Side-chain changes in an antibody Fv against ribosomal protein S7

The surface of 30S ribosomal protein S7 covered by this antibody Fv was made of helices and neighboring loops, with exposed hydrophobic side chains lying among charged ones, many of them basic. All structures and binding outcomes here were computer predictions, not measurements.

Target sequence: MNTVERLLNKLMRSEKWTGKKYSAYRVLREAFEIVAERTKQNPVQVLINAIENAAPREEVTRLKYGGIAVPKAVDVSPSRRVDVALRNIAIGATNASFKSKKPIANCLADEIMNAAKNDAASFAVNKKEEIERIAASAR

Starting Fv: VH: QVQLQESGAGLVKPSETLSLTCGVAGGAIKYYHWSWIRQPPGKGLEWIGEIAHSGSTDYNPSLKSRVTISVDTSKSQFSLKLSSVTAADTAVYYCARGYIDIDLAKIMDYWGQGTLVTVSS VL: DIQMTQSPSILSASVGDRVTITCRASQSIGDDLAWYQQKPGKAPTLVIYDASTLGSGVPSRFSGTESGTEFTLTISSLQPDDFATYYCQQTYTGVLTFGQGTKLEIK

Here is the predicted structure of the unmutated complex.
């Protein structure tokens, strides 16, 4: 399943909370049109850049020692890095649209562009930094 | 790390207004929902209400006539006002960060440590 | 207003036991239910969300299931750290409600 299809699948779950009945395909298409117009770049390449900046490299897991869970920082696999980044991009768009008049396609485009710039305005970048900060403290 | 801290008067007289502030450190205010929850001594949790980043609020219907939740994004703070309090409003008050995870319903992932507010003459 | 009814109110168990806590919604809520764990003097922490999905860092001995309006939290092999009070919370509506709690005590 390619990167664009994975993002589409995650967007299909968000309709429940935004109260906005969109086709996820239409939302993604509209967001890509916005990204292309504003950045003058291929929106798939912008999404790839967003993923790179939003993908955590380490996370905390818990190891059991005699019934006691001990937090430990571990490397995140390449496939999981992409999945976490895409999930958080979709979450960022969903929460920006929640109880707001801003269309979800505009929220998704903003999230992609902000993450591609590694901008702190991106939910996904903030979440990646939170995940990595927690992992660093568990070493 | 995201940290939430409740502050305000620990003692409030009956019929007055309970006022609390939750400070948010180490994380963004944007994109999140900010909730107040209370727990009377020895009893269960009661959701008071929440405010979304847009300023939109939802309140527990049993408290709605007395509750105001507001956010000050410039100070990274949100607040609770509960008017016309009685002894029944004595509780530990928690603030919490929430958001919608697309794999699930609304979650509250960071909570403050709680502050006891006693309503007594 | 959706009421959440937990049972039992108190559950006594030993380390190693399989324990089950039940929560029933007053109406259909789909899978929009969370479970929280609270230790004395501490804020609650998330255990299960969306009825069956583990929260971050939660041990795999915790699991959740649903059947109609009945939701179950199971701990497959009880550990000392698991003695706490557990609350369910419906997240179906904008007005969130908690169950009254189940205290899990050492036998």
């Amino acid at each position: 399943m390619n990167t664009v299809e994975r993002l589409l699948n995650k967007l299909m779950r968000s309709e429940k909370w935004t109260g906005k009945k969109y086709s996820a395909y239409r939302v993604l298409r509209e967001a890509f049109e916005i990204v292309a117009e504003r950045t003058k770049q291929n929106p798939v390449q912008v999404l790839i850049n967003a993923i790179e900046n939003a993908a955590p490299r380490e996370e905390v897991t818990r190891l059991k020692y005699g019934g006691i869970a001990v937090p430990k920082a571990v490397d995140v696999s390449p496939s999981r890095r992409v999945d976490v980044a895409l999930r958080n991009i979709a979450i960022g768009a969903t929460n920006a649209s929640f109880k707001s008049k801003k269309p979800i396609a505009n929220c998704l485009a903003d999230e992609i562009m902000n993450a591609a710039k590694n901008d702190a305005a991106s939910f996904a970048v903030n979440k990646k930094e939170e995940i990595e900060r927690i992992a660093a403290s568990a070493r | 790390q995201v940290q939430l801290q409740e502050s305000g008067a620990g003692l409030v007289k009956p019929s007055e207004t309970l006022s609390l502030t939750c400070g948010v450190a180490g994380g963004a205010i944007k994109y999140y929902h900010w909730s107040w929850i209370r727990q009377p001594p020895g009893k269960g949790l009661e959701w008071i209400g929440e405010i979304a980043h847009s300023g939109s609020t939802d309140y527990n219907p049993s408290l709605k006539s007395r509750v105001t939740i507001s956010v000050d994004t410039s100070k990274s703070q949100f607040s609770l006002k509960l008017s016309s309090v009685t002894a029944a409003d004595t509780a530990v008050y928690y603030c919490a960060r929430g958001y919608i995870d697309i794999d699930l319903a609304k979650i509250m992932d960071y909570w403050g440590q709680g502050t006891l507010v006693t309503v007594s003459s | 207003d959706i009421q959440m009814t937990q049972s039992p109110s108190i559950l006594s168990a030993s380390v190693g036991d399989r324990v089950t806590i039940t929560c029933r919604a007053s109406q259909s809520i789909g899978d929009d239910l969370a479970w929280y764990q609270q230790k004395p003097g501490k804020a609650p922490t998330l255990v299960i969300y969306d009825a069956s999905t583990l929260g971050s860092g939660v041990p795999s001995r915790f699991s959740g299931t649903e059947s109609g309006t009945e939701f179950t939290l199971t701990i497959s092999s009880l550990q000392p750290d698991d003695f706490a009070t557990y609350y369910c919370q419906q997240t179906y509506t904008g007005v969130l409600t908690f169950g009254q709690g189940t205290k899990l005590e050492i036998k």

Binder residues are marked HC (heavy chain) or LC (light chain), and unmarked residues belong to the target. Numbering runs sequentially along each chain and follows no antibody scheme. Each candidate was built on, and compared with, the best design so far, called the incumbent.

The first candidate carried HC Gly26Ser/Asp58Tyr/Tyr99Ile. HC Gly26 had grazed Arg133, HC Asp58 had formed a salt bridge with Lys99, and HC Tyr99 had rested on Ile91. The substitutions reduced predicted affinity, and the starting design stayed. No reliable pose emerged. Losing the salt bridge or the aromatic cover over Ile91 may have hurt, but the changes were not separated.

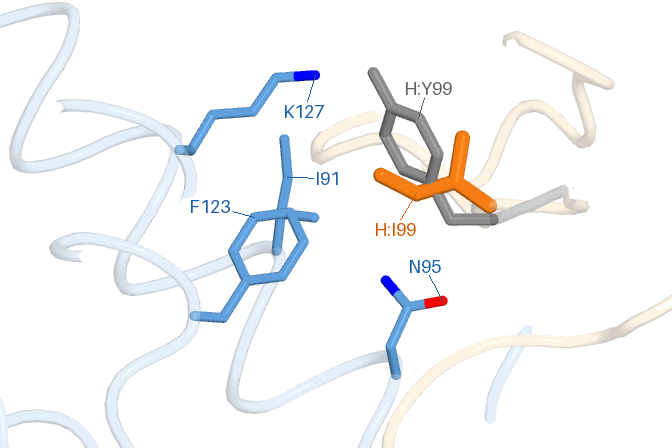
HC Tyr99Ile laid onto the starting pose, with the old side chain gray, the new one orange, and target residues Ile91, Asn95, Phe123 and Lys127 blue. Dashes in these pictures mark polar contacts in a single prediction; only those that persist from model to model count as bonds in the text.

HC Tyr31Phe removed the hydroxyl from a CDR-H1 residue that had lain against Ala96 and Phe123 and hydrogen-bonded to the Ala121 backbone. Once it was made, the binder was predicted to grip more tightly, and it became the incumbent. The phenylalanine settled against Ala121, Ser122, Phe123 and Asn126, while LC Arg61 no longer sat near the like-charged Lys64. Freed from placing a hydroxyl, the ring probably fitted this patch better.

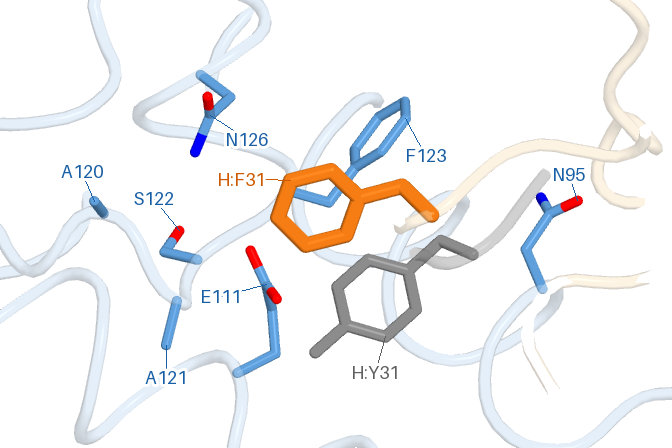
HC Tyr31Phe beside target residues Ala121, Ser122, Phe123 and Asn126.

Next came HC Leu104Gly/Asp109Glu with LC Gly94Asp. In the incumbent's CDR-H3, HC Leu104 had leaned on Lys16 and Trp17 and HC Asp109 had only just reached Lys127, while LC Gly94 in CDR-L3 had no lasting contact. Predicted binding improved, and all three changes were carried forward. HC Glu109 formed a salt bridge with Lys127, despite lying near Glu130, and LC Asp94 formed one with Lys99. HC Gly104 kept only faint contact. Better pairing with the lysines plausibly outweighed the lost packing, though no change could be credited alone.

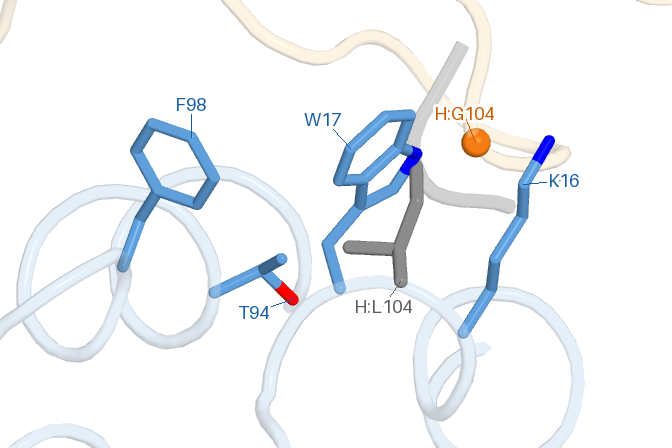
HC Leu104Gly near target residues Lys16, Trp17, Thr94 and Phe98.

HC Ser56Gly/Tyr99Asp/Lys106Asp altered CDR-H2 and CDR-H3. HC Ser56 had touched Lys99, HC Tyr99 had covered Ile91, and HC Lys106 had sat near the like charge of Lys99. The set was expected to lower affinity sharply and was dropped. The binder could not be placed with confidence. Although acids might seem to suit a basic surface, a carboxylate against hydrophobic Ile91 would give up water for little return, which may have contributed.

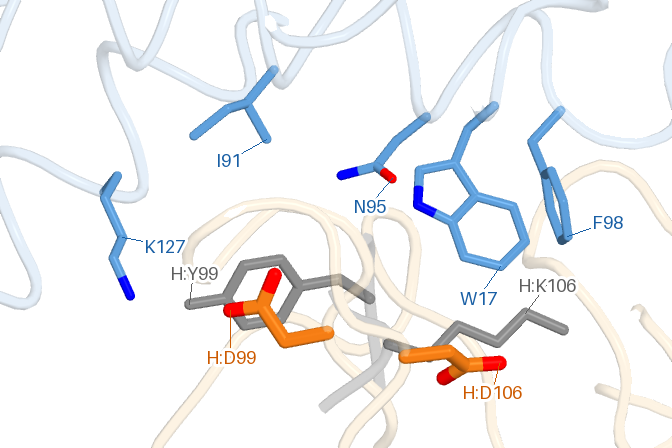
HC Tyr99Asp/Lys106Asp among target residues Trp17, Ile91, Asn95, Phe98 and Lys127.

Another candidate joined HC Tyr32Val/Ile100Gln to LC Thr91Val. HC Tyr32 had lain against Phe123, and HC Ile100 against Trp17 and Phe98, with its backbone hydrogen-bonded to Asn95. LC Thr91 had no steady partner. The binder bearing these changes was predicted to stick far worse than the incumbent. It had no dependable pose, perhaps because a smaller residue and a more polar one both made poorer partners for the target's aromatic rings.

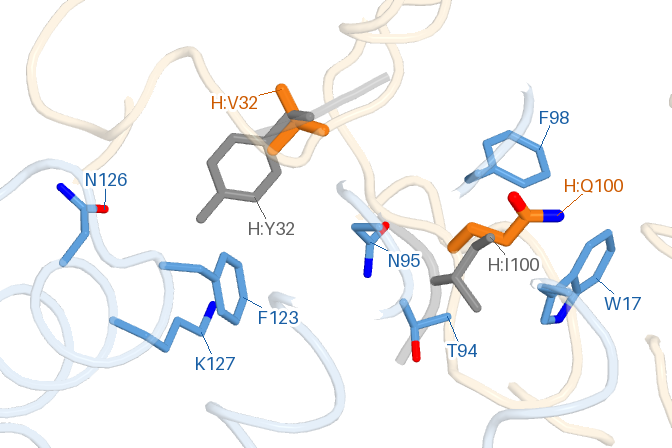
HC Tyr32Val/Ile100Gln laid onto the incumbent's pose, with target residues Trp17, Asn95, Phe98 and Phe123.

HC Phe31His exchanged the ring nestled against Ala121, Ser122, Phe123 and Asn126. Grafting it onto the incumbent greatly loosened the modelled grip, so phenylalanine stayed. New contacts could not be assigned. Since both histidine and tyrosine fared worse than phenylalanine, this site appeared to prefer a ring without polar groups.

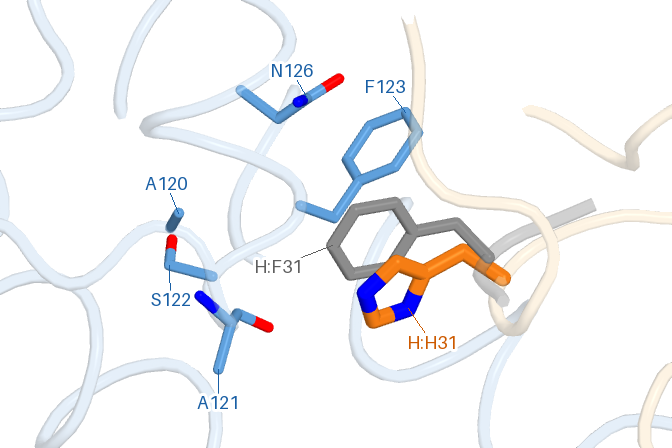
HC Phe31His laid onto the incumbent's pose, with target residues Ala121, Ser122, Phe123 and Asn126.

HC Ser56Gln lengthened a CDR-H2 side chain that had rested against Lys99. The substitution was about neutral for predicted affinity and was not adopted. Glutamine kept the same contact, while HC Ala52 came against Lys99 and HC His53 gained a hydrogen bond to the Ala96 backbone. The position seemed to have room for a longer polar residue, but the added contacts brought no clear benefit.

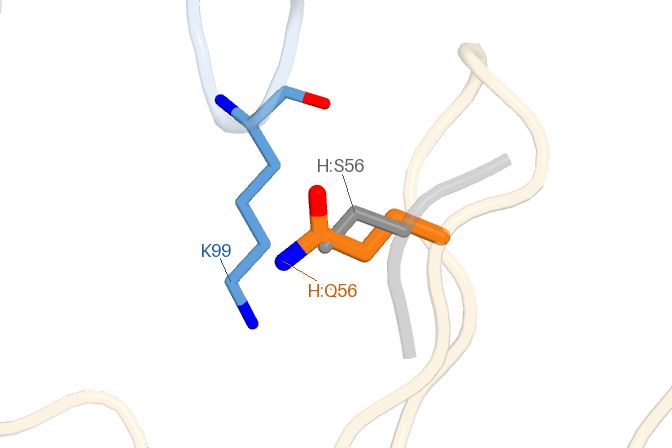
HC Ser56Gln beside target residue Lys99.

HC Tyr32Met/Ile100Thr was combined with LC Asp94Gln. HC Tyr32 had met Phe123, HC Ile100 had met Trp17, Asn95 and Phe98, and LC Asp94 had paired with Lys99. Once these changes were made, the binder was expected to hold far more loosely than the incumbent. No convincing pose was found. The candidate gave up a ring, some hydrophobic bulk and a charge together, and any of these could have mattered.

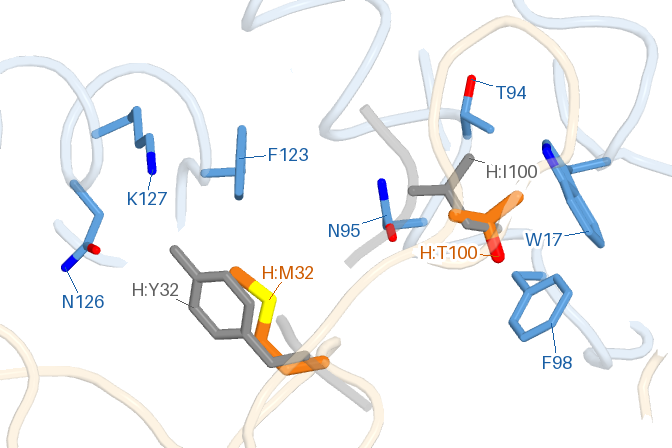
HC Tyr32Met/Ile100Thr laid onto the incumbent's pose, with target residues Trp17, Asn95, Phe98 and Phe123.

HC Phe31Trp/Ile100Val/Ile102Lys varied three hydrophobic residues. HC Phe31 had occupied the patch around Phe123, HC Ile100 had spanned Trp17 and Phe98, and HC Ile102 had lain among Lys10, Arg13, Arg87 and Ile91. The consequence was weaker predicted binding, and the incumbent stood. HC Trp31 kept the same partners, but HC Val100 lost Trp17. HC Lys102 retained Arg87 and Ile91 and gained a backbone hydrogen bond with Ser14, yet lost Lys10 and Arg13, the latter now touched by HC Asp103. Reduced packing and a positive charge in basic surroundings were both plausible costs.

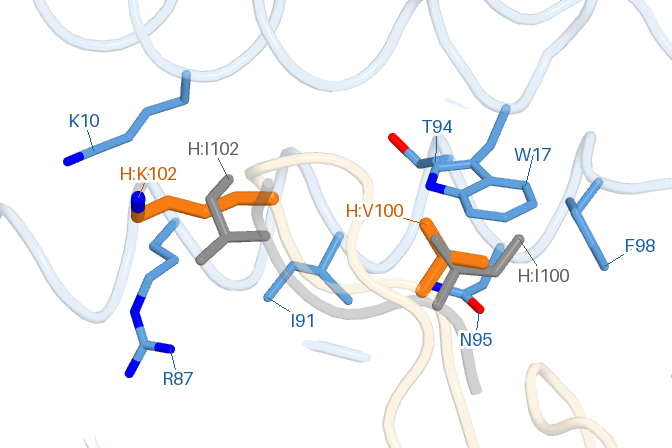
HC Ile100Val/Ile102Lys among target residues Lys10, Trp17, Arg87, Ile91 and Phe98.

The next candidate paired HC Phe31Gly/Gly104Asn with LC Asp32Lys. HC Phe31 had covered Phe123 and its neighbors, HC Gly104 had brushed Lys16 and Trp17, and LC Asp32 in CDR-L1 had formed a salt bridge with Lys16. These changes were expected to lower affinity greatly and were discarded. No trustworthy pose resulted. Deleting the ring and turning an attraction to Lys16 into a repulsion were the likeliest explanations.

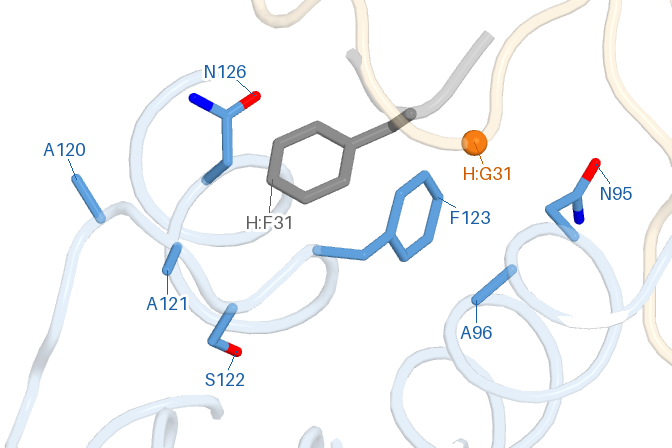
HC Phe31Gly laid onto the incumbent's pose, with target residues Ala121, Ser122, Phe123 and Asn126.

HC Ile100Glu changed only the CDR-H3 residue that had pressed against Trp17 and Phe98 and bonded through its backbone to Asn95. The binder bearing it was predicted to stick much less well than the incumbent. Its placement was uncertain, but a charge would probably be poorly solvated beside those rings. This suggested that the polar residues tried here earlier had also contributed to their candidates' losses.

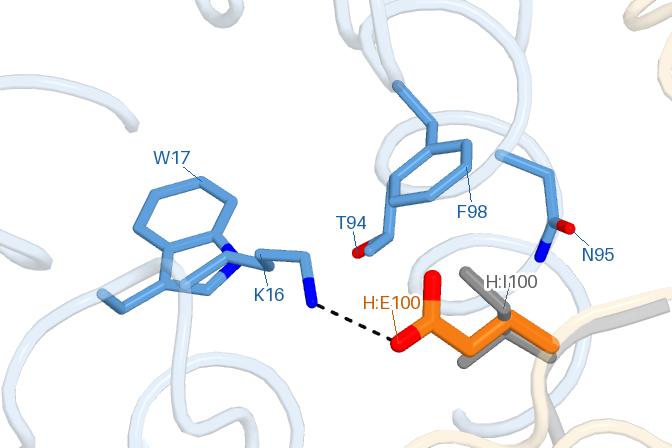
HC Ile100Glu near target residues Lys16, Trp17, Thr94, Asn95 and Phe98.

HC Ser54Gly/Ile100Val/Lys106Leu followed. HC Ser54 had hydrogen-bonded to the Lys99 backbone and touched Ser100, HC Ile100 had contacted Trp17 and Phe98, and HC Lys106 had lain near Lys99. Grafting the set onto the incumbent loosened its predicted grip, and it was not kept. Neither HC Gly54 nor HC Leu106 held a steady contact, and HC Val100 again missed Trp17. HC His53 and HC Ser56 lost their packing, although the HC Phe31 backbone gained a hydrogen bond to Asn95. A weaker hold by CDR-H2 may have been part of the cost.

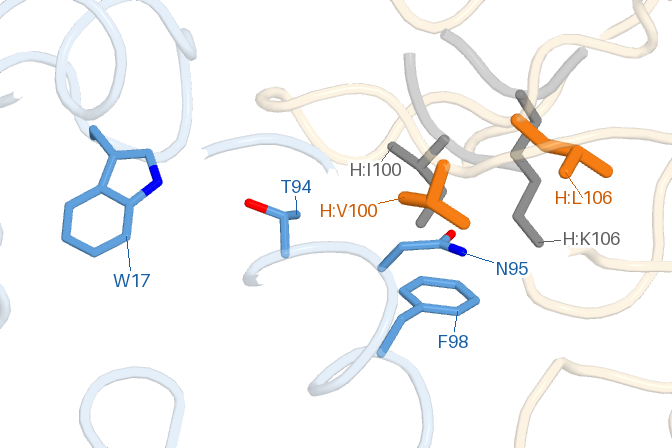
HC Ile100Val/Lys106Leu with target residues Trp17, Thr94, Asn95 and Phe98.

HC Gly26Arg/Arg97Ile/Tyr110Leu faced the target's C-terminal helix. HC Arg97 had formed a salt bridge with Glu130 while lying near Lys127. HC Gly26 had skimmed Arg133, and HC Tyr110 had lightly touched Glu130 and Ile134. The substitutions strongly reduced computed affinity and were set aside. There was no reliable pose to inspect, but the missing salt bridge and a new positive charge near Arg133 were reasonable suspects.

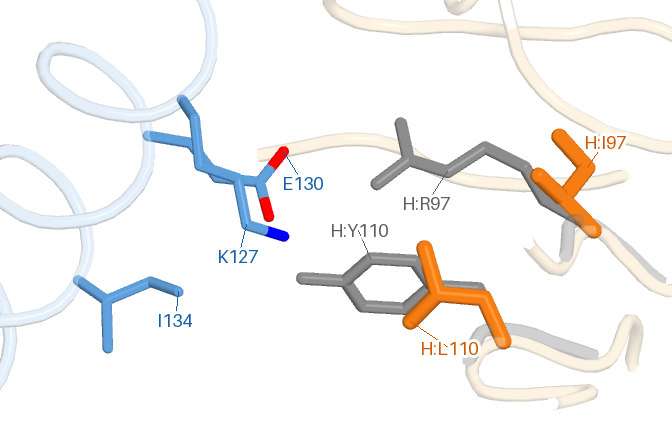
HC Arg97Ile/Tyr110Leu laid onto the incumbent's pose, with target residues Lys127, Glu130 and Ile134.

In HC Ser56Glu/Arg97Tyr/Gly104Asn, the outgoing serine had touched Lys99, the arginine had paired with Glu130, and the glycine had grazed Lys16 and Trp17. With these changes made, the binder was predicted to grip far more loosely than the incumbent. Its contacts could not be resolved. Any attraction between the new glutamate and Lys99 apparently failed to offset costs such as the lost pairing with Glu130.

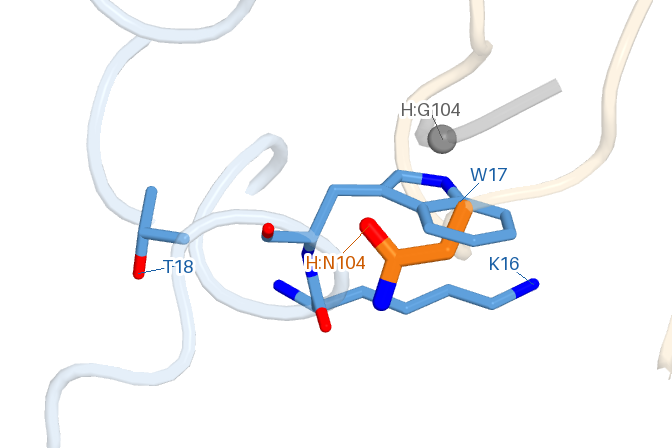
HC Gly104Asn laid onto the incumbent's pose, with target residues Lys16, Trp17 and Thr18.

HC Arg97Tyr was then made alone, replacing the residue at the base of CDR-H3 that had bridged to Glu130 beside Lys127. The predicted consequence was much weaker binding, so arginine remained. No dependable pose emerged. This change was thus enough for a large loss, and the salt bridge probably outweighed the repulsion from Lys127, though the arginine may also have supported its own loop.

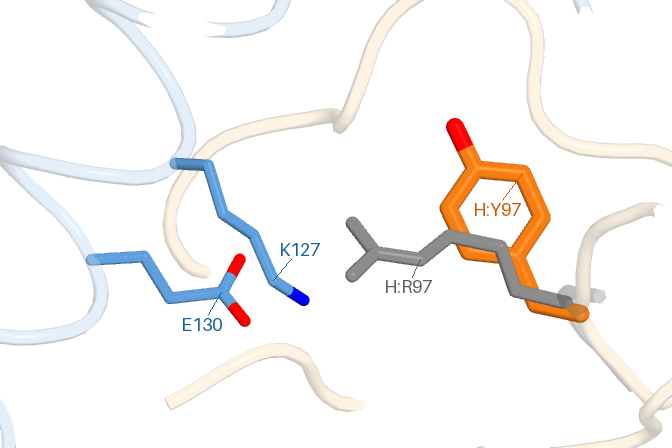
HC Arg97Tyr laid onto the incumbent's pose, with target residues Lys127 and Glu130.

HC Lys106Leu, also on its own, removed the CDR-H3 positive charge that had sat near Lys99. It was expected to lower affinity steeply, and lysine was retained. The binder had no well-defined placement. The earlier contacts explained neither this loss nor why the same change had done less harm alongside HC Ser54Gly/Ile100Val.

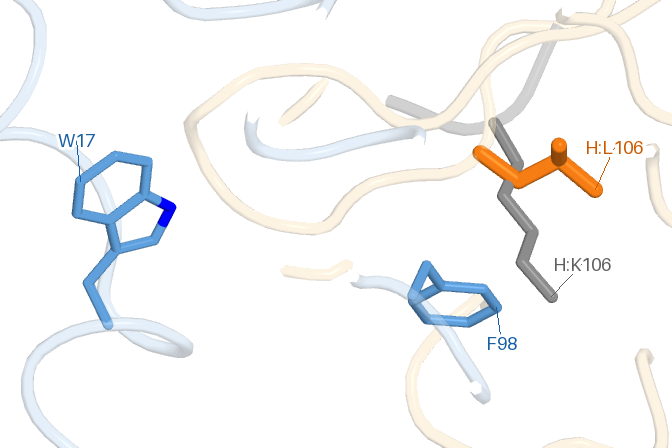
HC Lys106Leu near target residues Trp17 and Phe98.

HC His53Pro replaced a CDR-H2 residue that had leaned on Ala96. The binder bearing it was predicted to stick far better than the incumbent and took its place. The proline lay against Asn95, and neighboring HC Ser54 gained a hydrogen bond to the Phe98 backbone. Proline restricts backbone motion and may have held the loop in a shape suited to this surface. The gain came even though LC Asp32 lost its salt bridge with Lys16 and ended up near the like-charged Glu15.

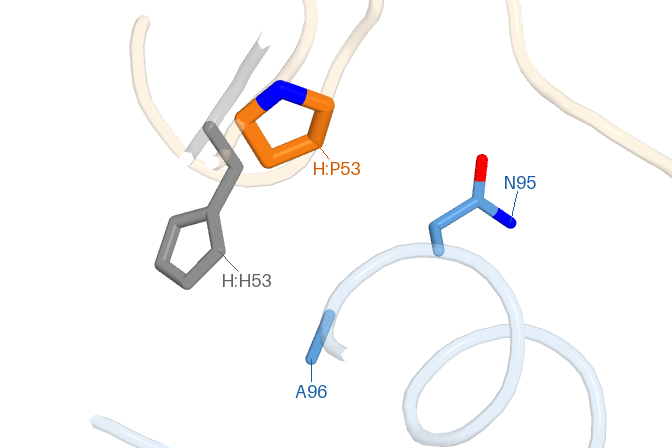
HC His53Pro beside target residues Asn95 and Ala96.

That candidate was the best overall, carrying HC Tyr31Phe/His53Pro/Leu104Gly/Asp109Glu and LC Gly94Asp. It was predicted to bind far better than the starting Fv, and its interface was modelled with confidence.

Final Fv: VH: QVQLQESGAGLVKPSETLSLTCGVAGGAIKFYHWSWIRQPPGKGLEWIGEIAPSGSTDYNPSLKSRVTISVDTSKSQFSLKLSSVTAADTAVYYCARGYIDIDGAKIMEYWGQGTLVTVSS VL: DIQMTQSPSILSASVGDRVTITCRASQSIGDDLAWYQQKPGKAPTLVIYDASTLGSGVPSRFSGTESGTEFTLTISSLQPDDFATYYCQQTYTDVLTFGQGTKLEIK

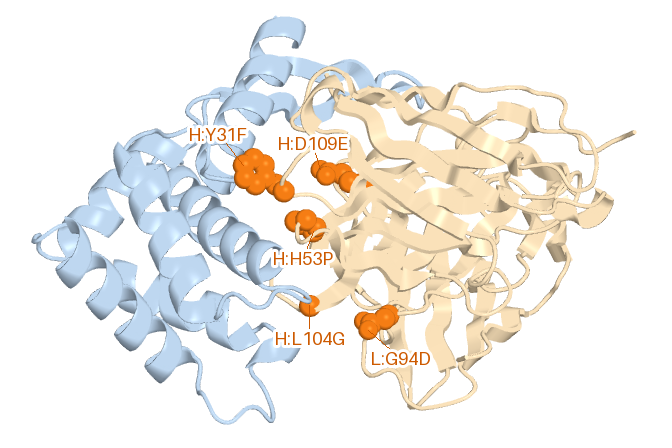
The whole final complex, with the target pale blue, the binder pale orange and the side chains that differ from the start as orange spheres.

The predictions favored nonpolar cover for the target's hydrophobic patches. Phenylalanine was the best residue tried at HC 31, where it joined HC Tyr32 on Phe123. HC Ile100 lay against Thr94 and Phe98 in the final complex, and HC Tyr99 and HC Ile102 covered Ile91. In CDR-H2 they favored proline at HC 53, beside a serine at HC 54 that hydrogen-bonded to the target's backbone.

Around these patches, the favored design matched charges: HC Arg97 with Glu130, HC Glu109 with Lys127, HC Asp103 with Arg13, and both HC Asp58 and LC Asp94 with Lys99. It also kept HC Lys106, which finally rested on Phe98. The evidence was firmest at HC 31, 53, 97, 100 and 106, where single changes shifted predicted binding. The predictions argued against a polar ring at HC 31, against an acid or probably any polar residue at HC 100, and against replacing HC Arg97 or HC Lys106 merely because a like charge lay nearby.